# Mutations in a minibinder against a flavodoxin-like domain

The target was a flavodoxin-like domain-containing protein from Pseudomonadota.

Target sequence: MTSIAIFVGTESGNAQMVAEALNDELSRLEHDVEIIEDFDDGLEVLDGHEAIIISCSTHGLGELPDNIIPLHDAMKEDTPDLSAVKYGVIALGDQTYSDTFCQAGKDMDAVFTACGAKRVGVRLEVDACTQPLPDEEAIDWVKEWLDLL

Starting minibinder sequence: QLPSFRSQYSRYFGRVGEDDFERYYDAVRRLAKAQKRGASKEELEAAIAEHKAAIKILREKYGISF

The predicted pose of the binder on its target:
């Protein structure tokens, strides 16, 4: 049993659906799960989490979703010590915008690593154009991620 | 599984118009089925093209993130 926080970067759409699918699967496997979508308080959301999954969409020009910007910017500015944290990244993108494919998830990955957190496994990158079932991709990924955790 | 799939998707897509959501839902099913059965390159490209068109409508008209 592991306590897992899922940080969701989006207001609506696939990153939320992915987070709920993971919540259902992880809870079925007897893990405690908390979905977090509000980051207005900045770094406080990081307190008390040993395992974090980031589910993050990428907006048009490679931009972070608005809701997660406060967390990203606070982490980049303050670089809190996350050396006790293990994390995974599910980055959503759209190959129509190939230059910035999954850029928001890459940015979140970079800032967690810069704070000393350890990424477990590979960053999952899901293309909206060719992978219509991101929840199935995420469920397959999380089973591997749990084994590596 | 199909009724559960539709219910899950509609919950996260807000106030998308019924016709626009139906087109997207059908495109998802078409592409997923074609991939699972190993459809021809031509069939996969057509399914991808329709899926991209449906996504574009939801993104531009309703602001949905993918």
């Amino acid at each position: 049993m592991t306590s897992i926080a899922i940080f969701v970067g989006t207001e609506s759409g696939n990153a939320q659906m992915v987070a709920e699918a993971l919540n259902d699967e992880l809870s079925r496997l007897e893990h405690d799960v908390e979905i977090i979508e509000d980051f207005d308080d900045g770094l406080e959301v990081l307190d008390g989490h040993e395992a974090i999954i980031i589910s993050c969409s990428t907006h048009g020009l490679g931009e972070l979703p608005d809701n997660i910007i406060p967390l990203h910017d606070a982490m980049k500015e303050d670089t809190p010590d996350l050396s006790a944290v293990k994390y995974g990244v599910i980055a959503l993108g759209d190959q129509t915008y190939s230059d910035t494919f999954c850029q928001a998830g890459k940015d979140m990955d970079a800032v967690f690593t810069a704070c000393g957190a350890k990424r477990v496994g590979v960053r999952l990158e899901v293309d909206a154009c060719t992978q219509p079932l991101p929840d199935e991709e995420a469920i397959d990924w999380v089973k591997e991620w749990l084994d590596l955790l | 599984q199909l009724p559960s799939f539709r219910s899950q998707y509609s919950r996260y897509f807000g106030r998308v118009g019924e016709d626009d959501f139906e087109r997207y839902y059908d495109a998802v099913r078409r592409l997923a089925k074609a991939q699972k059965r190993g459809a021809s390159k031509e069939e996969l490209e057509a399914a991808i093209a329709e899926h991209k068109a449906a996504i574009k409508i939801l993104r531009e008209k309703y602001g949905i993130s993918f």

All structures and binding effects described here were predicted by computation, and none was measured.

## Trial 1: S65→A

Binder S65, in the C-terminal loop, formed a hydrogen bond with target H59. With alanine there, the design ranked higher and became the best so far. A65 rested against H59, suggesting that a small nonpolar contact suited this spot better than a hydroxyl. Elsewhere, binder Q1 gained a backbone hydrogen bond to target E136, and binder R11 a salt bridge to target E20. Binder Y9 left target M17, and binder Y12 traded its backbone hydrogen bond with target G13 for simple packing.

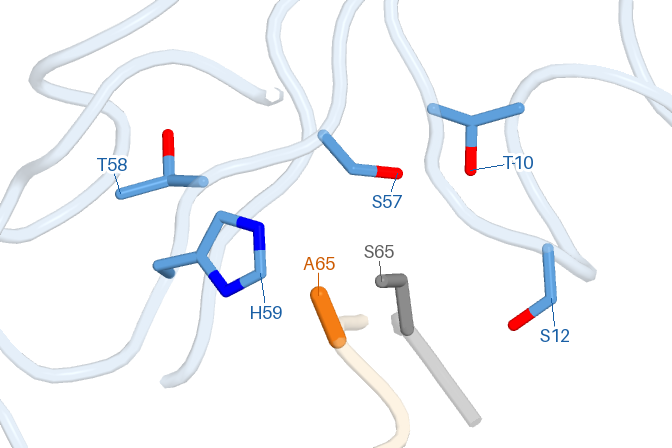
S65→A near target S57, T58 and H59, with the old side chain in gray, the new one in orange and target residues in blue. Each close-up shows one of several predicted models, with close polar atoms joined by dashes; the description keeps to bonds found in a majority of the models.

## Trial 2: L31→Y

In binder helix 2, L31 lay against target T130 and P132. The tyrosine variant was a poorer predicted binder and was not kept. Y31 touched P132 and L133 but no longer T130, and binder Q35 and K36 lost their polar links to target T130 and E136. The larger ring may have displaced this helix from the target loop.

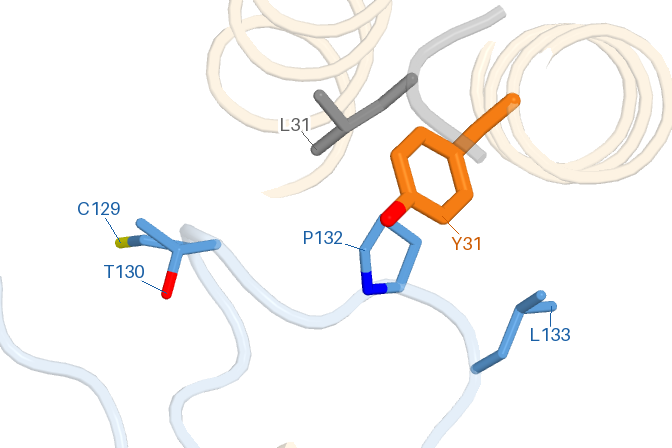
L31→Y beside target C129, T130, P132 and L133.

## Trial 3: Q35→E

Binder Q35, also in helix 2, hydrogen-bonded to the backbone of target T130. Glutamate was predicted to be very harmful and was rejected. The variant could not be placed reliably on the target. Glutamate has nearly the shape of glutamine but cannot normally donate a hydrogen bond, so it probably forfeited the backbone contact while bringing negative charge to an acidic protein.

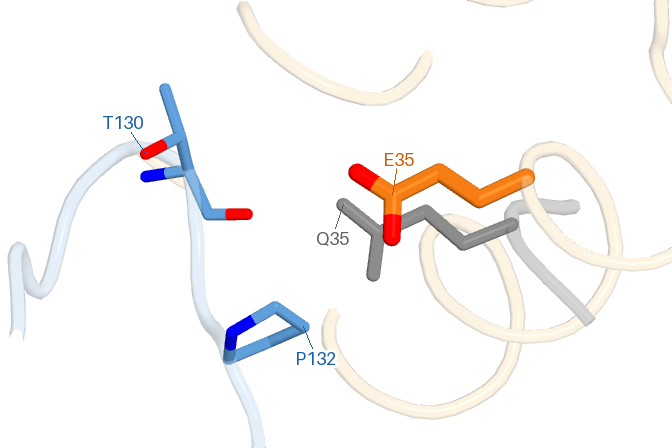
Q35→E with target T130 and P132.

## Trial 4: F66→Q

The binder's last residue, F66, made a nonpolar contact with target A128. The mutation to glutamine ranked far lower and was discarded. Its binding arrangement was too uncertain for contacts to be assigned. A flexible, polar amide was presumably a poor substitute for a hydrophobic ring at this site.

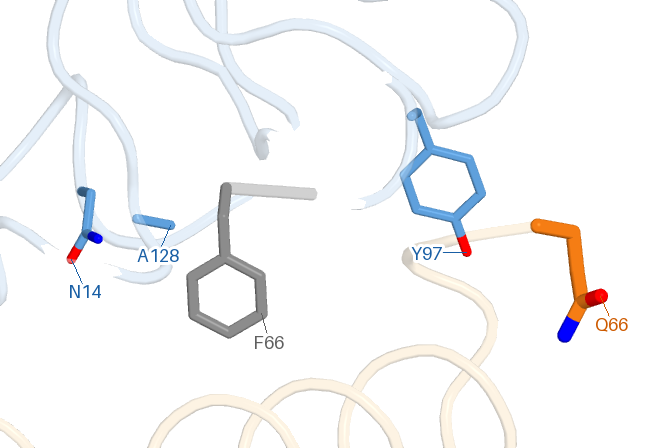
F66→Q, with the variant laid onto the earlier design's pose, near target N14, Y97 and A128.

## Trial 5: K36→Y

In the best design so far, K36 of binder helix 2 formed a salt bridge with target E136. The tyrosine variant was expected to be a weaker binder, so lysine stayed. No dependable model of the complex emerged. Removing the positive charge opposite E136 was a plausible cause, although the added bulk could also have contributed.

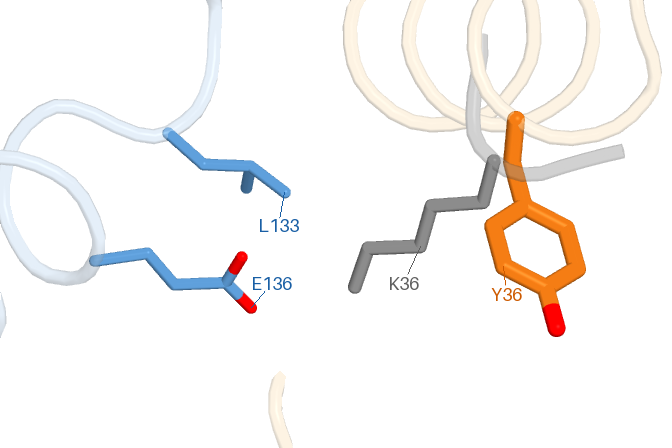
K36→Y next to target L133 and E136.

## Trial 6: R59→Y

R59, in binder helix 3, formed a salt bridge with target D94 and both hydrogen-bonded to and leaned against target Y97. Tyrosine ranked lower and was not adopted. The variant's position on the target was uncertain. Tyrosine can pack and form hydrogen bonds, but it cannot pair with an aspartate by charge, which may explain the result.

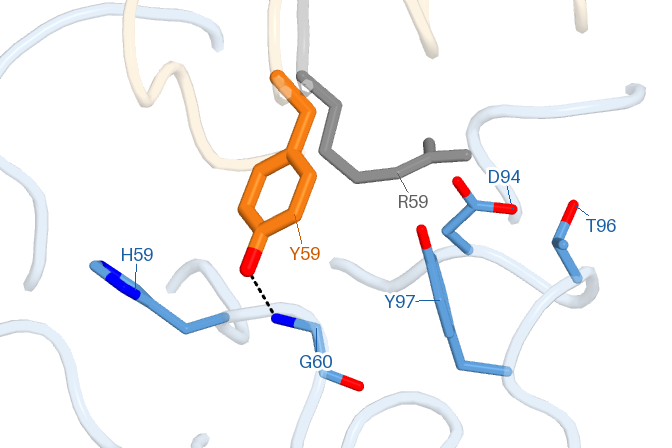
R59→Y among target H59, G60, D94, T96 and Y97.

## Trial 7: H51→N

Binder H51, in helix 3, hydrogen-bonded to the backbone of target A128 and touched target C129. With asparagine, the modelled interface improved greatly, and the mutation was carried forward alongside A65. N51 hydrogen-bonded to the backbones of both A128 and C129. Its compact amide, which can both donate and accept hydrogen bonds, probably matched this loop better than the histidine ring.

Other contacts shifted too. Binder Y9 returned to target M17, binder Y12 recovered its backbone bond with target G13, and binder Y24 gained a hydrogen bond to target N14. The links that binder Q1 and R11 had acquired in trial 1 disappeared.

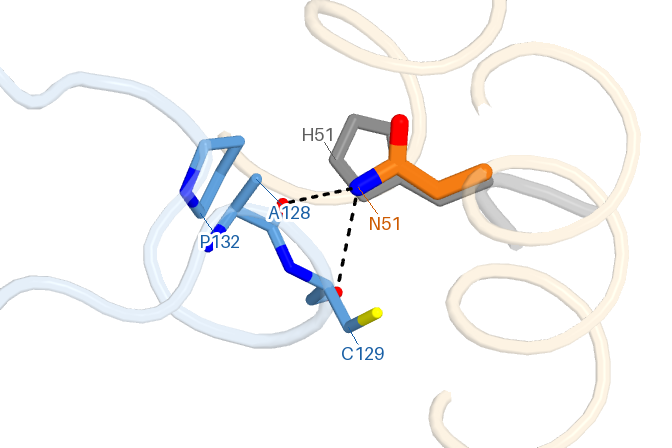
H51→N beside target A128, C129 and P132.

## Trial 8: Q8→K

Q8, in binder helix 1, had no consistent contact with the target. Lysine was predicted to be harmless but offered no advantage, and it was not retained. K8 likewise found no lasting partner, so its charge apparently had little to act on.

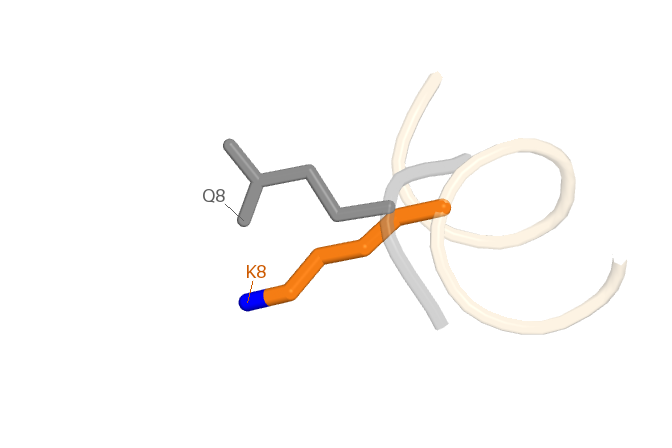
Q8→K, with no target residue close enough to be drawn.

## Trial 9: G14→P

G14 sat in the loop after binder helix 1 and did not regularly touch the target. The proline variant was a better predicted binder and became the best design so far, now carrying A65, N51 and P14. Proline only grazed target S12, while nearby binder Y12 gained a hydrogen bond to target E20. Because proline restricts backbone motion, it may have helped by holding the loop in a suitable shape.

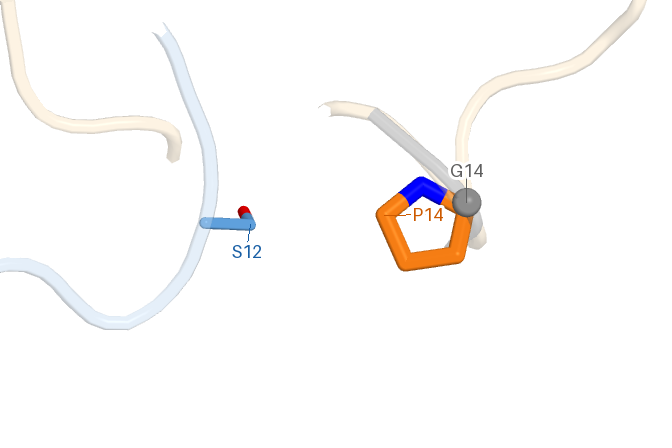
G14→P near target S12.

## Trial 10: Q8→K

The Q8→K mutation was repeated on the design containing P14, where binder Q8 still lacked a regular target partner. The ranking was essentially unchanged, and glutamine remained. As before, lysine formed no persistent contact, consistent with a position outside the interface.

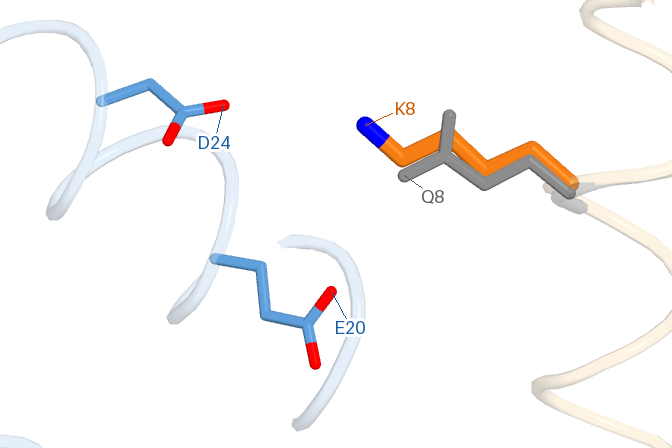
Q8→K with target E20 and D24.

## Trial 11: I64→T

Binder I64, in the C-terminal loop, made only a marginal contact with target S12. The modelled interface deteriorated with threonine, which was set aside. T64 had no regular target contact. Binder Y9 and Y24 lost hydrogen bonds to target N14, and binder R59 no longer lay closely against target D94. The minor S12 contact hardly explained this; the larger, more hydrophobic isoleucine may have supported the binder's own structure.

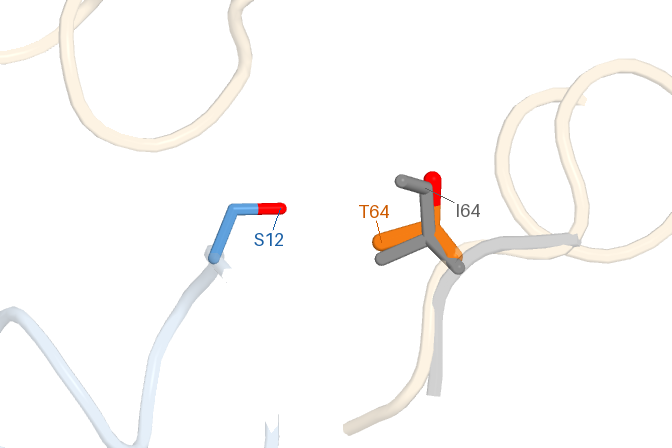
I64→T near target S12.

## Trial 12: D26→N

D26 lay in binder helix 2 without any sustained target contact. The asparagine variant ranked about level with the best design so far and was not taken forward. N26 also stayed clear of the target, which probably explained why removing the charge mattered little.

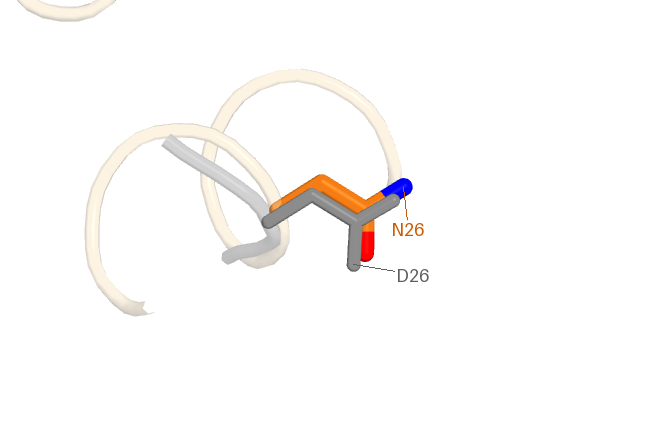
D26→N, with no target residue near enough to be shown.

## Trial 13: F66→Y

By this stage, binder F66 touched target A128 and shared a backbone-to-backbone hydrogen bond with target T58. Tyrosine gave a much poorer predicted binder and was rejected. Y66 kept both contacts, but three others were lost: binder Y9 with target N14, binder I55 with target C129, and the close packing of binder R59 against target D94. The added hydroxyl may have crowded the site or been poorly accommodated in it. Together with the glutamine result, this suggested a preference for a wholly nonpolar side chain.

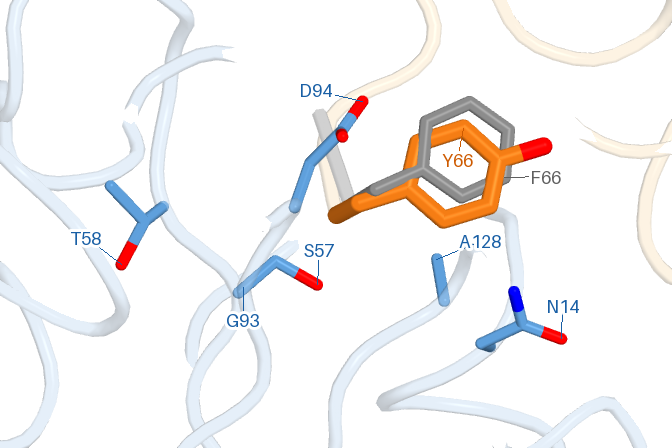
F66→Y among target N14, S57, T58, G93, D94 and A128.

## Trial 14: K52→Y

K52, in binder helix 3, hydrogen-bonded to target Q95 and lay along both Q95 and C129. Tyrosine was predicted to be harmful and was dropped. Y52 kept the C129 contact but exchanged Q95 for T96. Binder R11, I55 and R59 gained contacts with target E20, D94 and T96, respectively, while hydrogen bonds from binder Y24 to target N14 and from binder F66 to target T58 were lost. The flexible lysine probably reached Q95 in a way that a rigid ring could not.

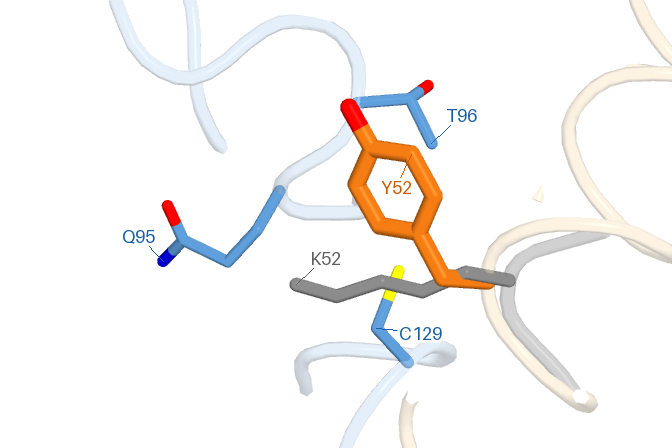
K52→Y beside target Q95, T96 and C129.

## Trial 15: Y12→I

Y12, in binder helix 1, covered target G13, Q16, M17 and E20, with a backbone hydrogen bond to G13 and a further hydrogen bond to E20. The isoleucine variant was expected to be a far weaker binder, and tyrosine was retained. I12 preserved the G13 and M17 contacts but reached neither Q16 nor E20. Binder R11 formed a salt bridge with E20, while binder Y9 and Y24 lost their bonds to target N14. Isoleucine seemed too short to span this helical surface, and it had no hydroxyl to offer E20.

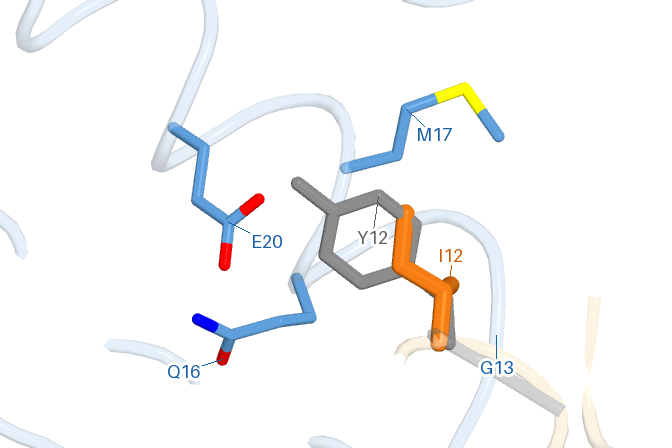
Y12→I against target G13, Q16, M17 and E20.

## Trial 16: V28→M

Binder V28, in helix 2, rested on target P132. Methionine ranked lower and was not kept. M28 touched the same proline and no other contacts changed, so the contacts did not explain the decline.

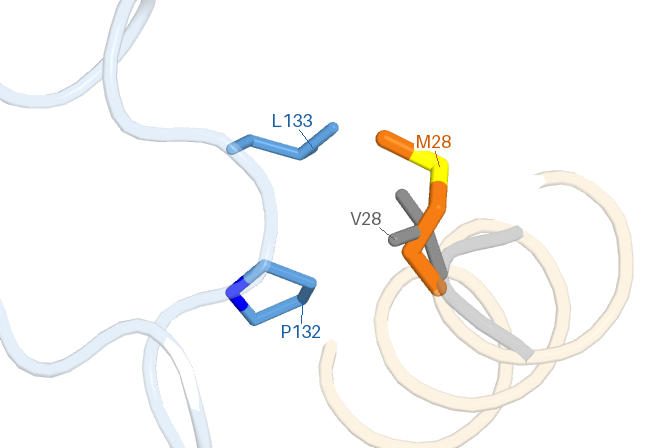
V28→M near target P132 and L133.

## Trial 17: R59→Y

R59→Y was tested again, now on the design with N51 and P14, where binder R59 lay against target D94 and Y97 and formed a salt bridge with D94. The modelled interface deteriorated sharply, and arginine stayed. Y59 instead touched target G60 and hydrogen-bonded to its backbone. Binder F66 gained a contact with target N14, but binder Y9 and Y24 lost their bonds to that residue, and binder I55 left target C129. Both trials at this position were consistent with a need for positive charge opposite D94.

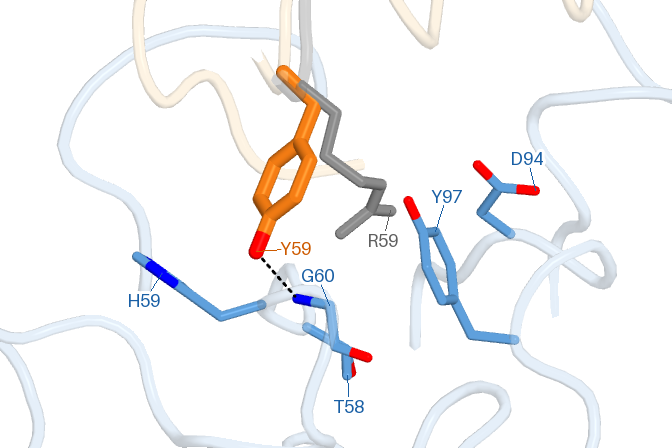
R59→Y with target T58, H59, G60, D94 and Y97.

## The best design and the target's preferences

The best design overall came from trial 9 and combined S65→A, H51→N and G14→P. It ranked far higher than the starting design, and its interface was predicted with confidence.

Final minibinder sequence: QLPSFRSQYSRYFPRVGEDDFERYYDAVRRLAKAQKRGASKEELEAAIAENKAAIKILREKYGIAF

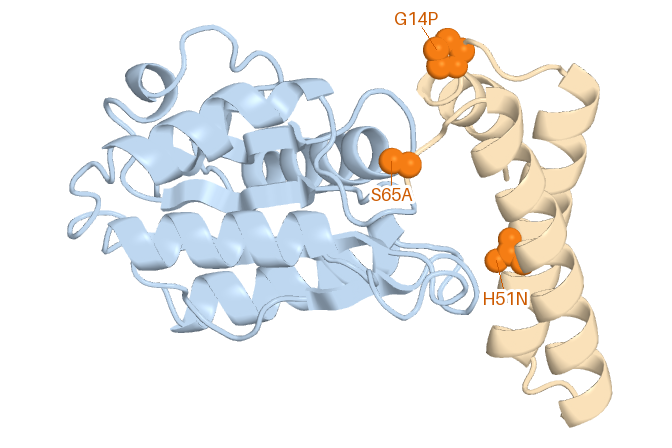
The final complex, with the target in pale blue, the binder in pale orange and side chains that differ from the start as orange spheres.

Along the target's A128–L133 loop, the predictions favored neutral amides at binder positions 35 and 51, bonding to the backbone of target T130 and of A128 and C129, respectively. Asparagine at 51 gave the largest single gain. Beside them, binder V28 and L31 supplied compact nonpolar contacts to target P132, and larger replacements ranked lower. Binder A32, I48 and I55 completed the packing against this loop but were not varied.

On the target's G13–E20 surface, the models favored tyrosine at binder position 12 for its broad ring and hydroxyl, with the untested binder Y9 and Y24 bonding to target N14. Long, basic side chains were preferred at binder positions 36, 52 and 59, facing target E136, Q95 and D94. In the binder's loops, the predictions favored proline at 14, isoleucine at 64, alanine at 65 against target H59, and phenylalanine at 66 against target A128. The mutations tried at positions 8 and 26 made little difference.

The changes most strongly disfavored in the predictions were an acid at binder position 35, a polar group at 66, a shorter aliphatic residue at 12, and tyrosine in place of the arginine at 59.